# Designing a minibinder for GreA

The target is transcription elongation factor GreA from Kallipyga, possibly one domain of it: MEQQKNIITRQGYEELKNKLNYLKTVERPKVTEKIKVARGFGDLSENAEYDAAKEEQSKLEGEIQEIESILERSEIFDKDPATSTGEITLGSEVVVLDKEFDEELTLTIKGVTEANPRSNIISLESPLGKALLGHREGETVLVEAPVGKIEYQILKVIS

The starting design is an 82-residue minibinder: SEEAALEEFKALTENRMDKYAEKLVKELKEEGLTDEEIEEIVEEKVHEKYVEKIVIRDRRIKKRVFKRFKRRMERVLKELLQ

Co-folded model of the target and the binder:
Amino acid sequence: MEQQKNIITRQGYEELKNKLNYLKTVERPKVTEKIKVARGFGDLSENAEYDAAKEEQSKLEGEIQEIESILERSEIFDKDPATSTGEITLGSEVVVLDKEFDEELTLTIKGVTEANPRSNIISLESPLGKALLGHREGETVLVEAPVGKIEYQILKVIS
Amino acid sequence: SEEAALEEFKALTENRMDKYAEKLVKELKEEGLTDEEIEEIVEEKVHEKYVEKIVIRDRRIKKRVFKRFKRRMERVLKELLQ
């Protein structure tokens, strides 16, 4: 059964690959060694270390499997400069006017797995990301948020 | 999801609150106000600009959002006024 595609930038794809390799070649051996060392002790203190190491291993293997799944279903979107129309796409950096607060906001739109809202990197699938995709400088979009409908005016598409 | 949209909203709003607080602290220090005066004024102004405008129907969500924003501003001011 096919899983949902993960639309991602080339940079994001390479970062995930590098992270996966790091987890497999660096973190996995470390956790395996922690378990081996903890297993060599038989008192209550070593039992706690063994339990902690096993929990760490479980979390690590889960993360590895998740990244592998994401990479397997990833589709890289490369913006073609020759066909650029100035509209907002995956990878775009945009300046918008948030009319709820009357403030400018600089946002980068990336894939779901690349998003980091605290750094103003929003997902193409988020409410704001969806509303912005396909639009261009001068246009205004509406976003459904917990506070109601918010208007954003696109002031500039930087890239 | 609605949960992802709420987290996006909270994070983006906190980014704005941080920047506005930084601007206000800088301006008020140039005016010679004490740290205690600055803290009180900045908390009031940030609340008026960003928090009072927020309309959320679900009382549980509203309570969590406002509590998170208050805690965020307290941390930011502690750092800016040290």

All structures and changes in binding described here come from computation, not from measurement.

## Helix 1 against the target's strands and loops

Problem: What happens to predicted affinity when R16L is introduced into the starting design?

Solution: Predicted affinity rises. Arg16, in the binder's helix 1, forms salt bridges with the target's Asp98 and Glu103 and lies against Asp98, Phe101 and Leu105. Leucine gives up the bridges and rests on Phe101, Glu103 and Leu105. The two hydrophobic target residues probably favor a nonpolar partner over a charged one. This design becomes the current lead, the basis for further substitutions.

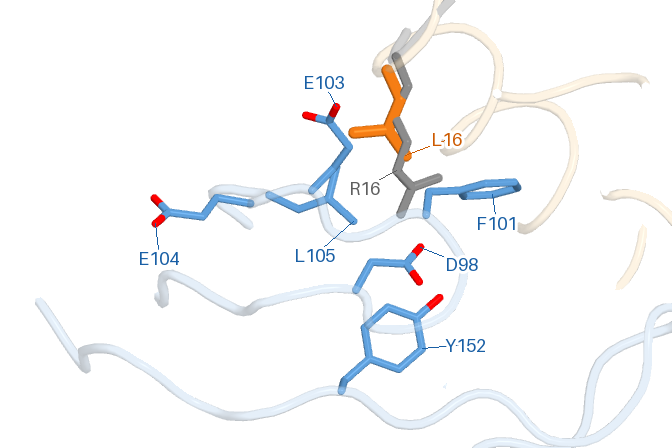
R16L beside the target's Asp98, Phe101, Glu103 and Leu105, with the old side chain gray, the new one orange and target residues blue. Throughout, dashed lines are the polar contacts of just the one model drawn; the text counts only contacts that most of the models share.

Problem: Is the binder predicted to bind better with L12V?

Solution: No, worse. Leu12, in helix 1, sits against the target's Asn120, whereas valine only grazes Leu105, Pro117 and Asn120. The shorter side chain probably fits this space less well.

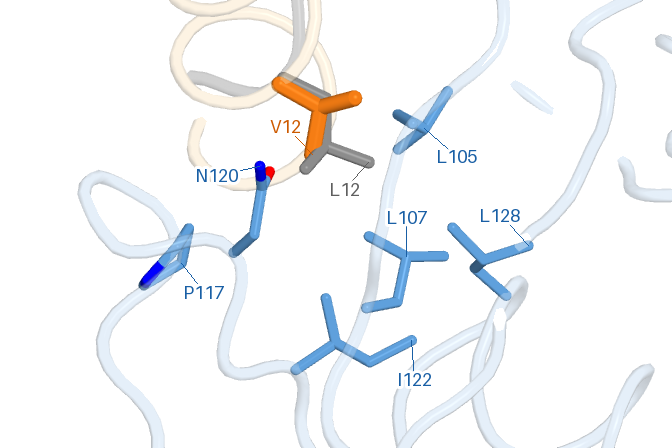
L12V among the target's Leu105, Leu107, Pro117 and Asn120.

Problem: Is L6V/E8I/F9W a predicted upgrade over the current lead?

Solution: No, it's a large downgrade. In the lead's helix 1, Leu6 touches the target's Pro146, Glu8 hydrogen-bonds to Ser126 and the Leu128 backbone, and Phe9 lies on Val147 and Ile150. Isoleucine cannot make those hydrogen bonds, and tryptophan may be too bulky, but the variant has no reliable placement and the blame cannot be divided.

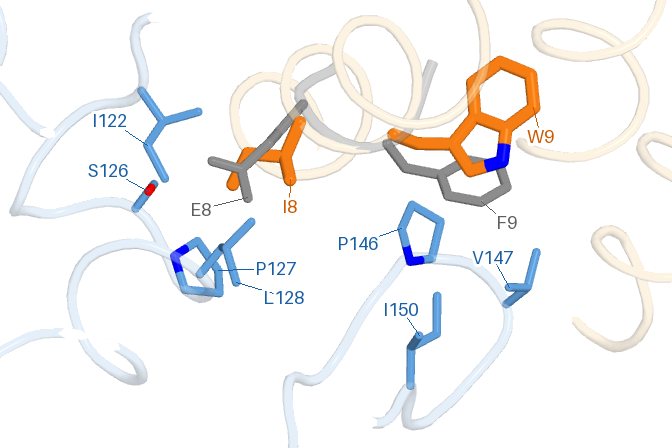
E8I and F9W near the target's Ser126, Leu128, Val147 and Ile150.

Problem: In brief, how does E8F/A11I change predicted binding?

Solution: It erodes predicted binding. The binder's Phe8 exchanges glutamate's hydrogen bonds for packing against the target's Pro117, Ile122, Ser126, Pro127 and Leu128. Ile11 touches Pro117 and Arg118, as alanine does. Lost polar bonds or crowding could be responsible; either way, broader nonpolar contact does not guarantee a gain.

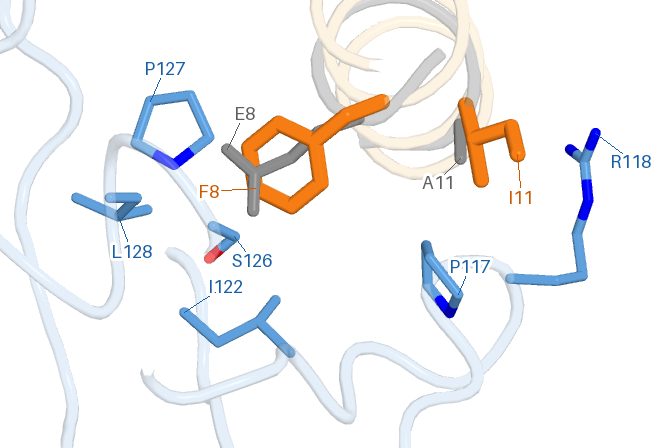
E8F and A11I beside the target's Pro117, Arg118, Ser126 and Leu128.

Problem: What happens to computed affinity when L6I/L12Y/Y50E is introduced?

Solution: Computed affinity falls steeply. In the lead, Leu6 meets the target's Pro146 and Leu12 meets Asn120, while Tyr50, in helix 2, rests on Phe101 and Glu103 and hydrogen-bonds to the latter. Glu50 might repel Glu103, and Tyr12 might not fit, but no dependable complex emerges to show which matters.

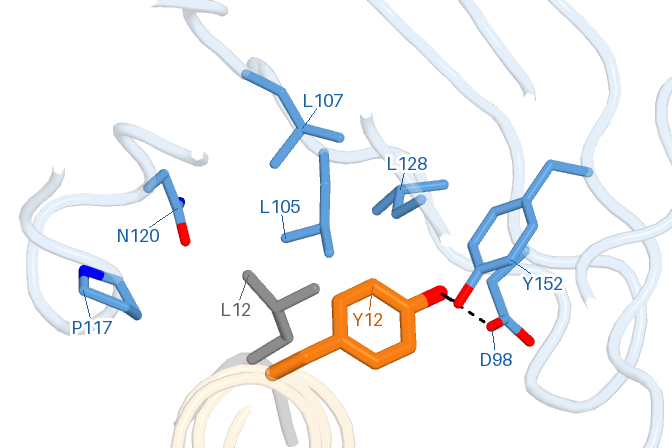
L12Y near the target's Leu105, Leu107, Asn120 and Tyr152.

## The ends and middle of helix 1's binding face

Problem: Is the binder expected to bind better with A4E/K19R?

Solution: Yes, better. The binder's Lys19 only brushes the target's Glu104, whereas arginine forms a salt bridge with Glu103 and a hydrogen bond to the Glu104 backbone. Ala4 has no lasting contact, and Glu4 just reaches Pro127. Arginine's ability to donate several hydrogen bonds plausibly suits this acidic strand, though the trial does not separate the substitutions. Both enter the current lead.

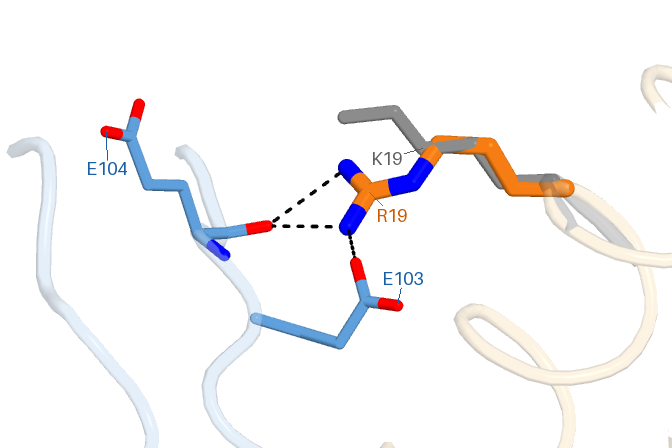
K19R beside the target's Glu103 and Glu104.

Problem: Is F9A a predicted upgrade over the current lead?

Solution: No, it's a major downgrade. The binder's Phe9 now lies against the target's Phe101, Val147 and Ile150, and with alanine the binder cannot be placed with confidence. The ring probably anchors helix 1 in a hydrophobic patch that a methyl group cannot fill.

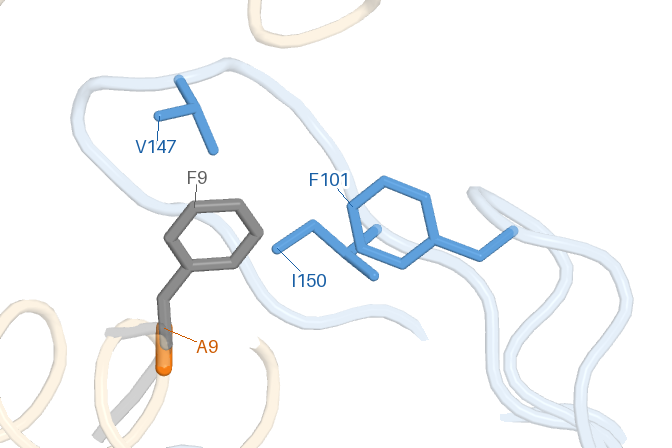
F9A, with the variant laid onto the earlier design's pose, near the target's Phe101, Val147 and Ile150.

Problem: How does T13I change modelled binding?

Solution: It weakens modelled binding. Threonine and isoleucine at this helix 1 position both touch the target's Phe101, but the binder's Leu16 loses its own contact with that ring. The larger side chain may get in its neighbor's way.

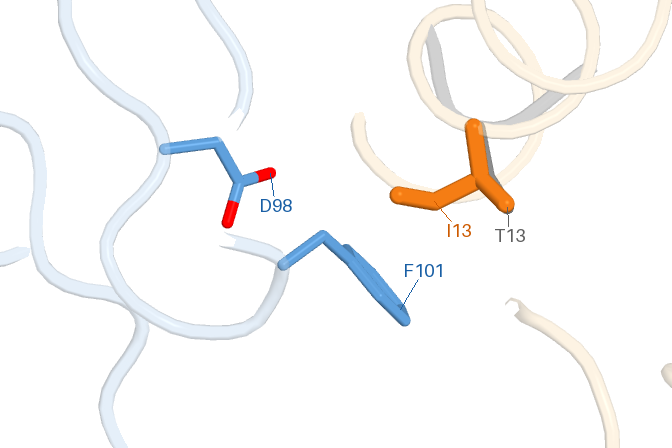
T13I beside the target's Asp98 and Phe101.

Problem: What happens to predicted affinity with L12D/E14D?

Solution: Predicted affinity drops sharply. The lead's Leu12 lightly touches a mostly nonpolar pocket that includes the target's Leu105, Leu107, Ile122 and Leu128, while Glu14 forms a salt bridge with Arg118. The variant yields no trustworthy pose. Burying a charge at position 12 is probably costly, and the shorter Asp14 may also reach Arg118 poorly.

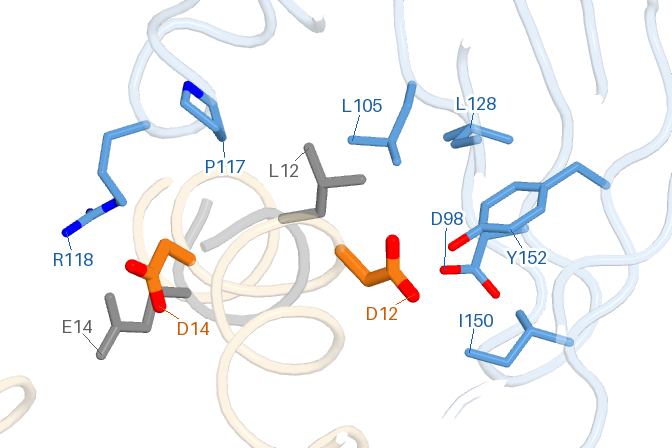
L12D and E14D, with the variant laid onto the earlier design's pose, near the target's Leu105, Arg118 and Leu128.

Problem: Is the binder predicted to bind better with E4V/E8D/K10M?

Solution: Yes, better. The binder's Val4 settles on the target's Ser126 and Pro127, where glutamate only grazes the proline. Asp8 keeps the hydrogen bond to Ser126 but gives up Leu128, and neither residue at position 10 makes steady target contact. The binder's Leu12 now packs on Leu105, Leu107 and Asn120. Snugger packing may explain the gain, although no single substitution can be credited. All three join the current lead.

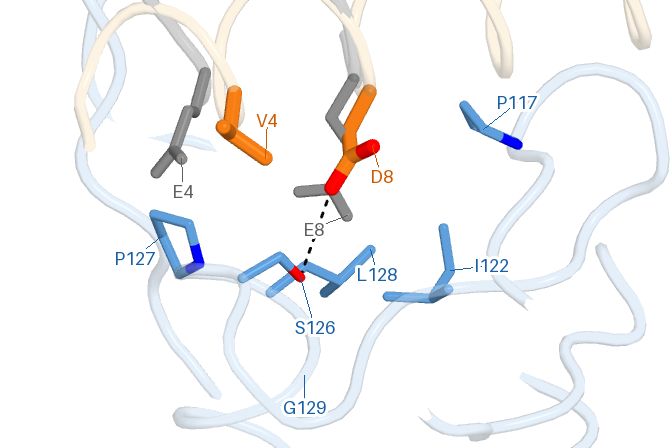
E8D and E4V beside the target's Ser126, Pro127 and Leu128.

## Around the target's Phe101, Leu105 and Arg118

Problem: Is E14F/Y50I/R72F a predicted upgrade over the current lead?

Solution: No, it's a steep downgrade. The binder loses Glu14's salt bridge to the target's Arg118, along with Tyr50's contact with Phe101 and hydrogen bond to Glu103. Replacing Arg72, in helix 3, removes a positive charge near Arg118, but any relief is apparently outweighed. The binder shifts position, and none of the new side chains holds a steady target contact.

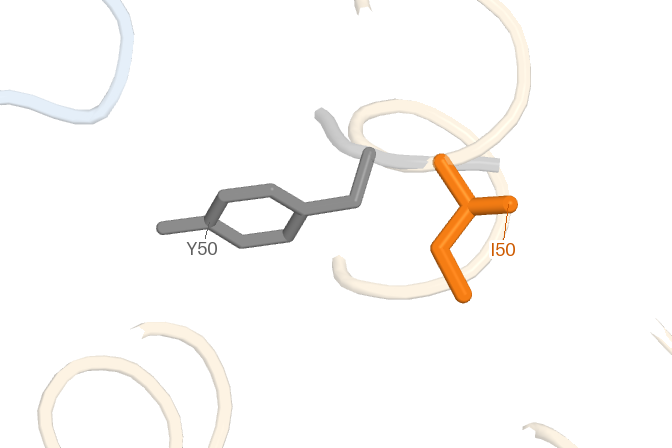
Y50I, with the old binder laid onto the new pose and no target residue close enough to be drawn.

Problem: Briefly, how does L16A change predicted binding?

Solution: It erodes predicted binding severely. The binder's Leu16 spans the target's Phe101, Glu103 and Leu105, while alanine reaches only Glu103. Taken with R16L, this suggests that the site needs nonpolar bulk, not merely the absence of charge.

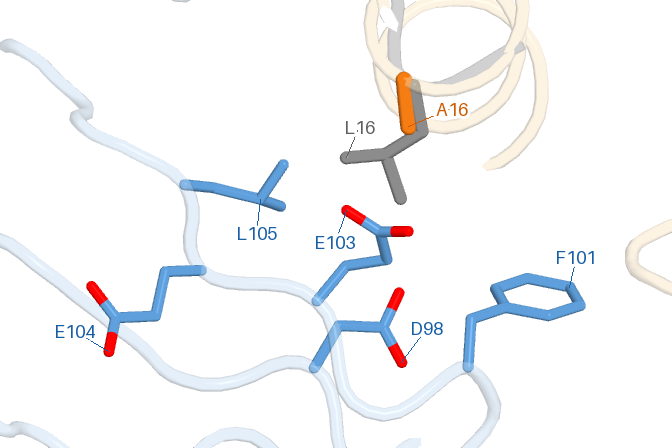
L16A beside the target's Phe101, Glu103 and Leu105.

Problem: What happens to expected affinity when E14P/L16A is introduced?

Solution: Expected affinity plunges, and no reliable pose is found. Proline cannot keep the binder's Glu14 salt bridge to the target's Arg118 and may distort helix 1. Since L16A alone already brings a large predicted loss, proline's share is unclear.

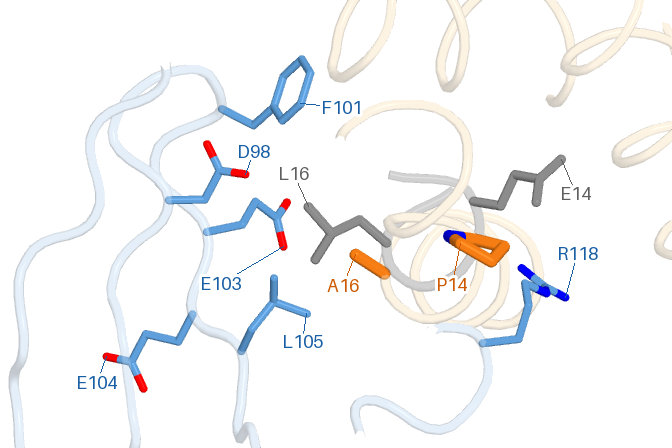
L16A and E14P, with the variant laid onto the earlier design's pose, near the target's Phe101, Leu105 and Arg118.

Problem: Is the binder predicted to bind better with D8E/N15Q?

Solution: No, much worse. The binder's Asn15, in helix 1, hydrogen-bonds to the target's Pro117 and Arg118 backbone and to the Arg118 and Asn120 side chains. Of these bonds, glutamine keeps only the one to the Arg118 backbone. Glu8 regains Leu128 and was present in earlier leads, so the longer amide is the likelier cause, though it is not tested alone.

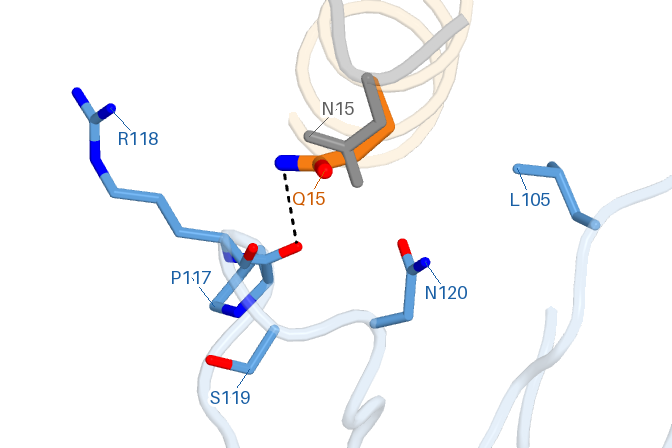
N15Q beside the target's Pro117, Arg118 and Asn120.

Problem: Is L16A/I54L a predicted upgrade over the current lead?

Solution: No, it's a downgrade. The binder's Ala16 again touches only the target's Glu103. In the loop after helix 2, Ile54 contacts Phe101, and leucine reaches Glu100 as well. The predicted loss is milder than with L16A alone, so Leu54 may partly compensate.

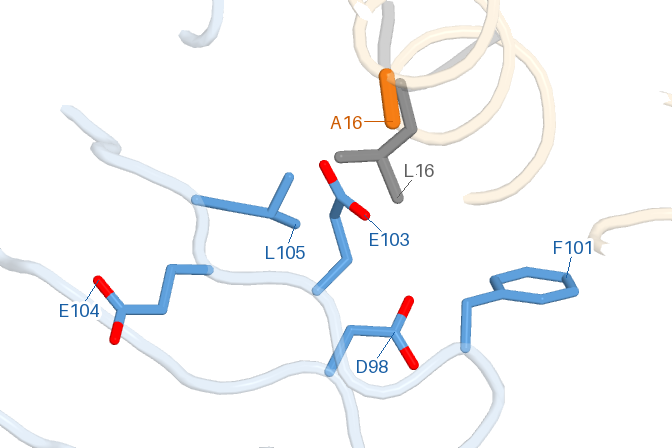
L16A near the target's Asp98, Phe101, Glu103 and Leu105.

Problem: In short, how does L12Y change computed binding?

Solution: It greatly erodes computed binding. The binder's Leu12 nestles against the target's Leu105, Leu107, Asn120 and Ile122, and tyrosine leaves no credible pose. Alongside the valine and aspartate variants, this suggests a pocket matched to leucine's size and nonpolar character.

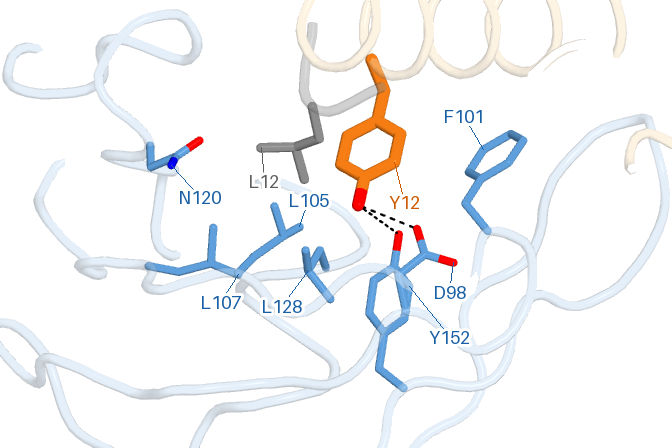
L12Y among the target's Leu105, Leu107, Asn120 and Leu128.

## The whole interface

The best design carries A4V/E8D/K10M/R16L/K19R relative to the start. It is predicted to bind far better, and its interface is modelled with confidence.

Its sequence is: SEEVALEDFMALTENLMDRYAEKLVKELKEEGLTDEEIEEIVEEKVHEKYVEKIVIRDRRIKKRVFKRFKRRMERVLKELLQ

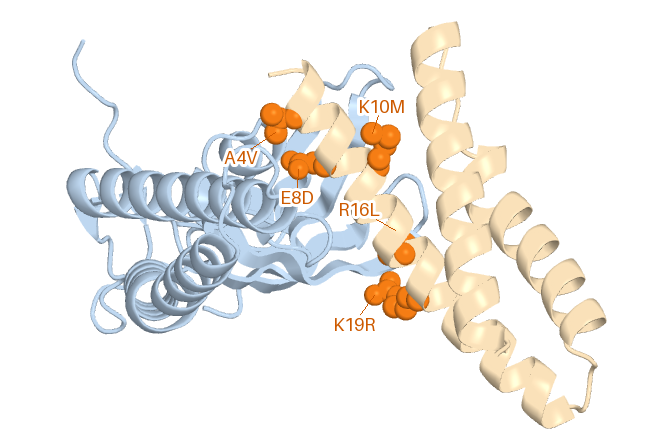
The final complex, with the target pale blue, the binder pale orange and side chains that differ from the start as orange spheres.

The predictions favor a binder whose helix 1 presents three well-fitted hydrophobic side chains: Phe9 on the target's Val147 and Ile150, Leu12 by Leu105, Leu107 and Ile122, and Leu16 across Phe101 and Leu105. Single substitutions support each of these, and also favor threonine over isoleucine at binder position 13.

Evidence for the surrounding positions comes from combined substitutions and is less certain. It favors a small nonpolar Val4 on the target's Pro127, an acidic residue at binder position 8 for Ser126, and Glu14 and the short amide Asn15 for the Arg118 loop. The binder's Arg19 and Tyr50 supply a positive charge and a hydroxyl for the target's Glu103.

The predictions argue against shrinking the binder's hydrophobic anchors, putting a ring or a charge at position 12, lengthening Asn15, or trading the surrounding hydrogen bonds and salt bridges for nonpolar bulk.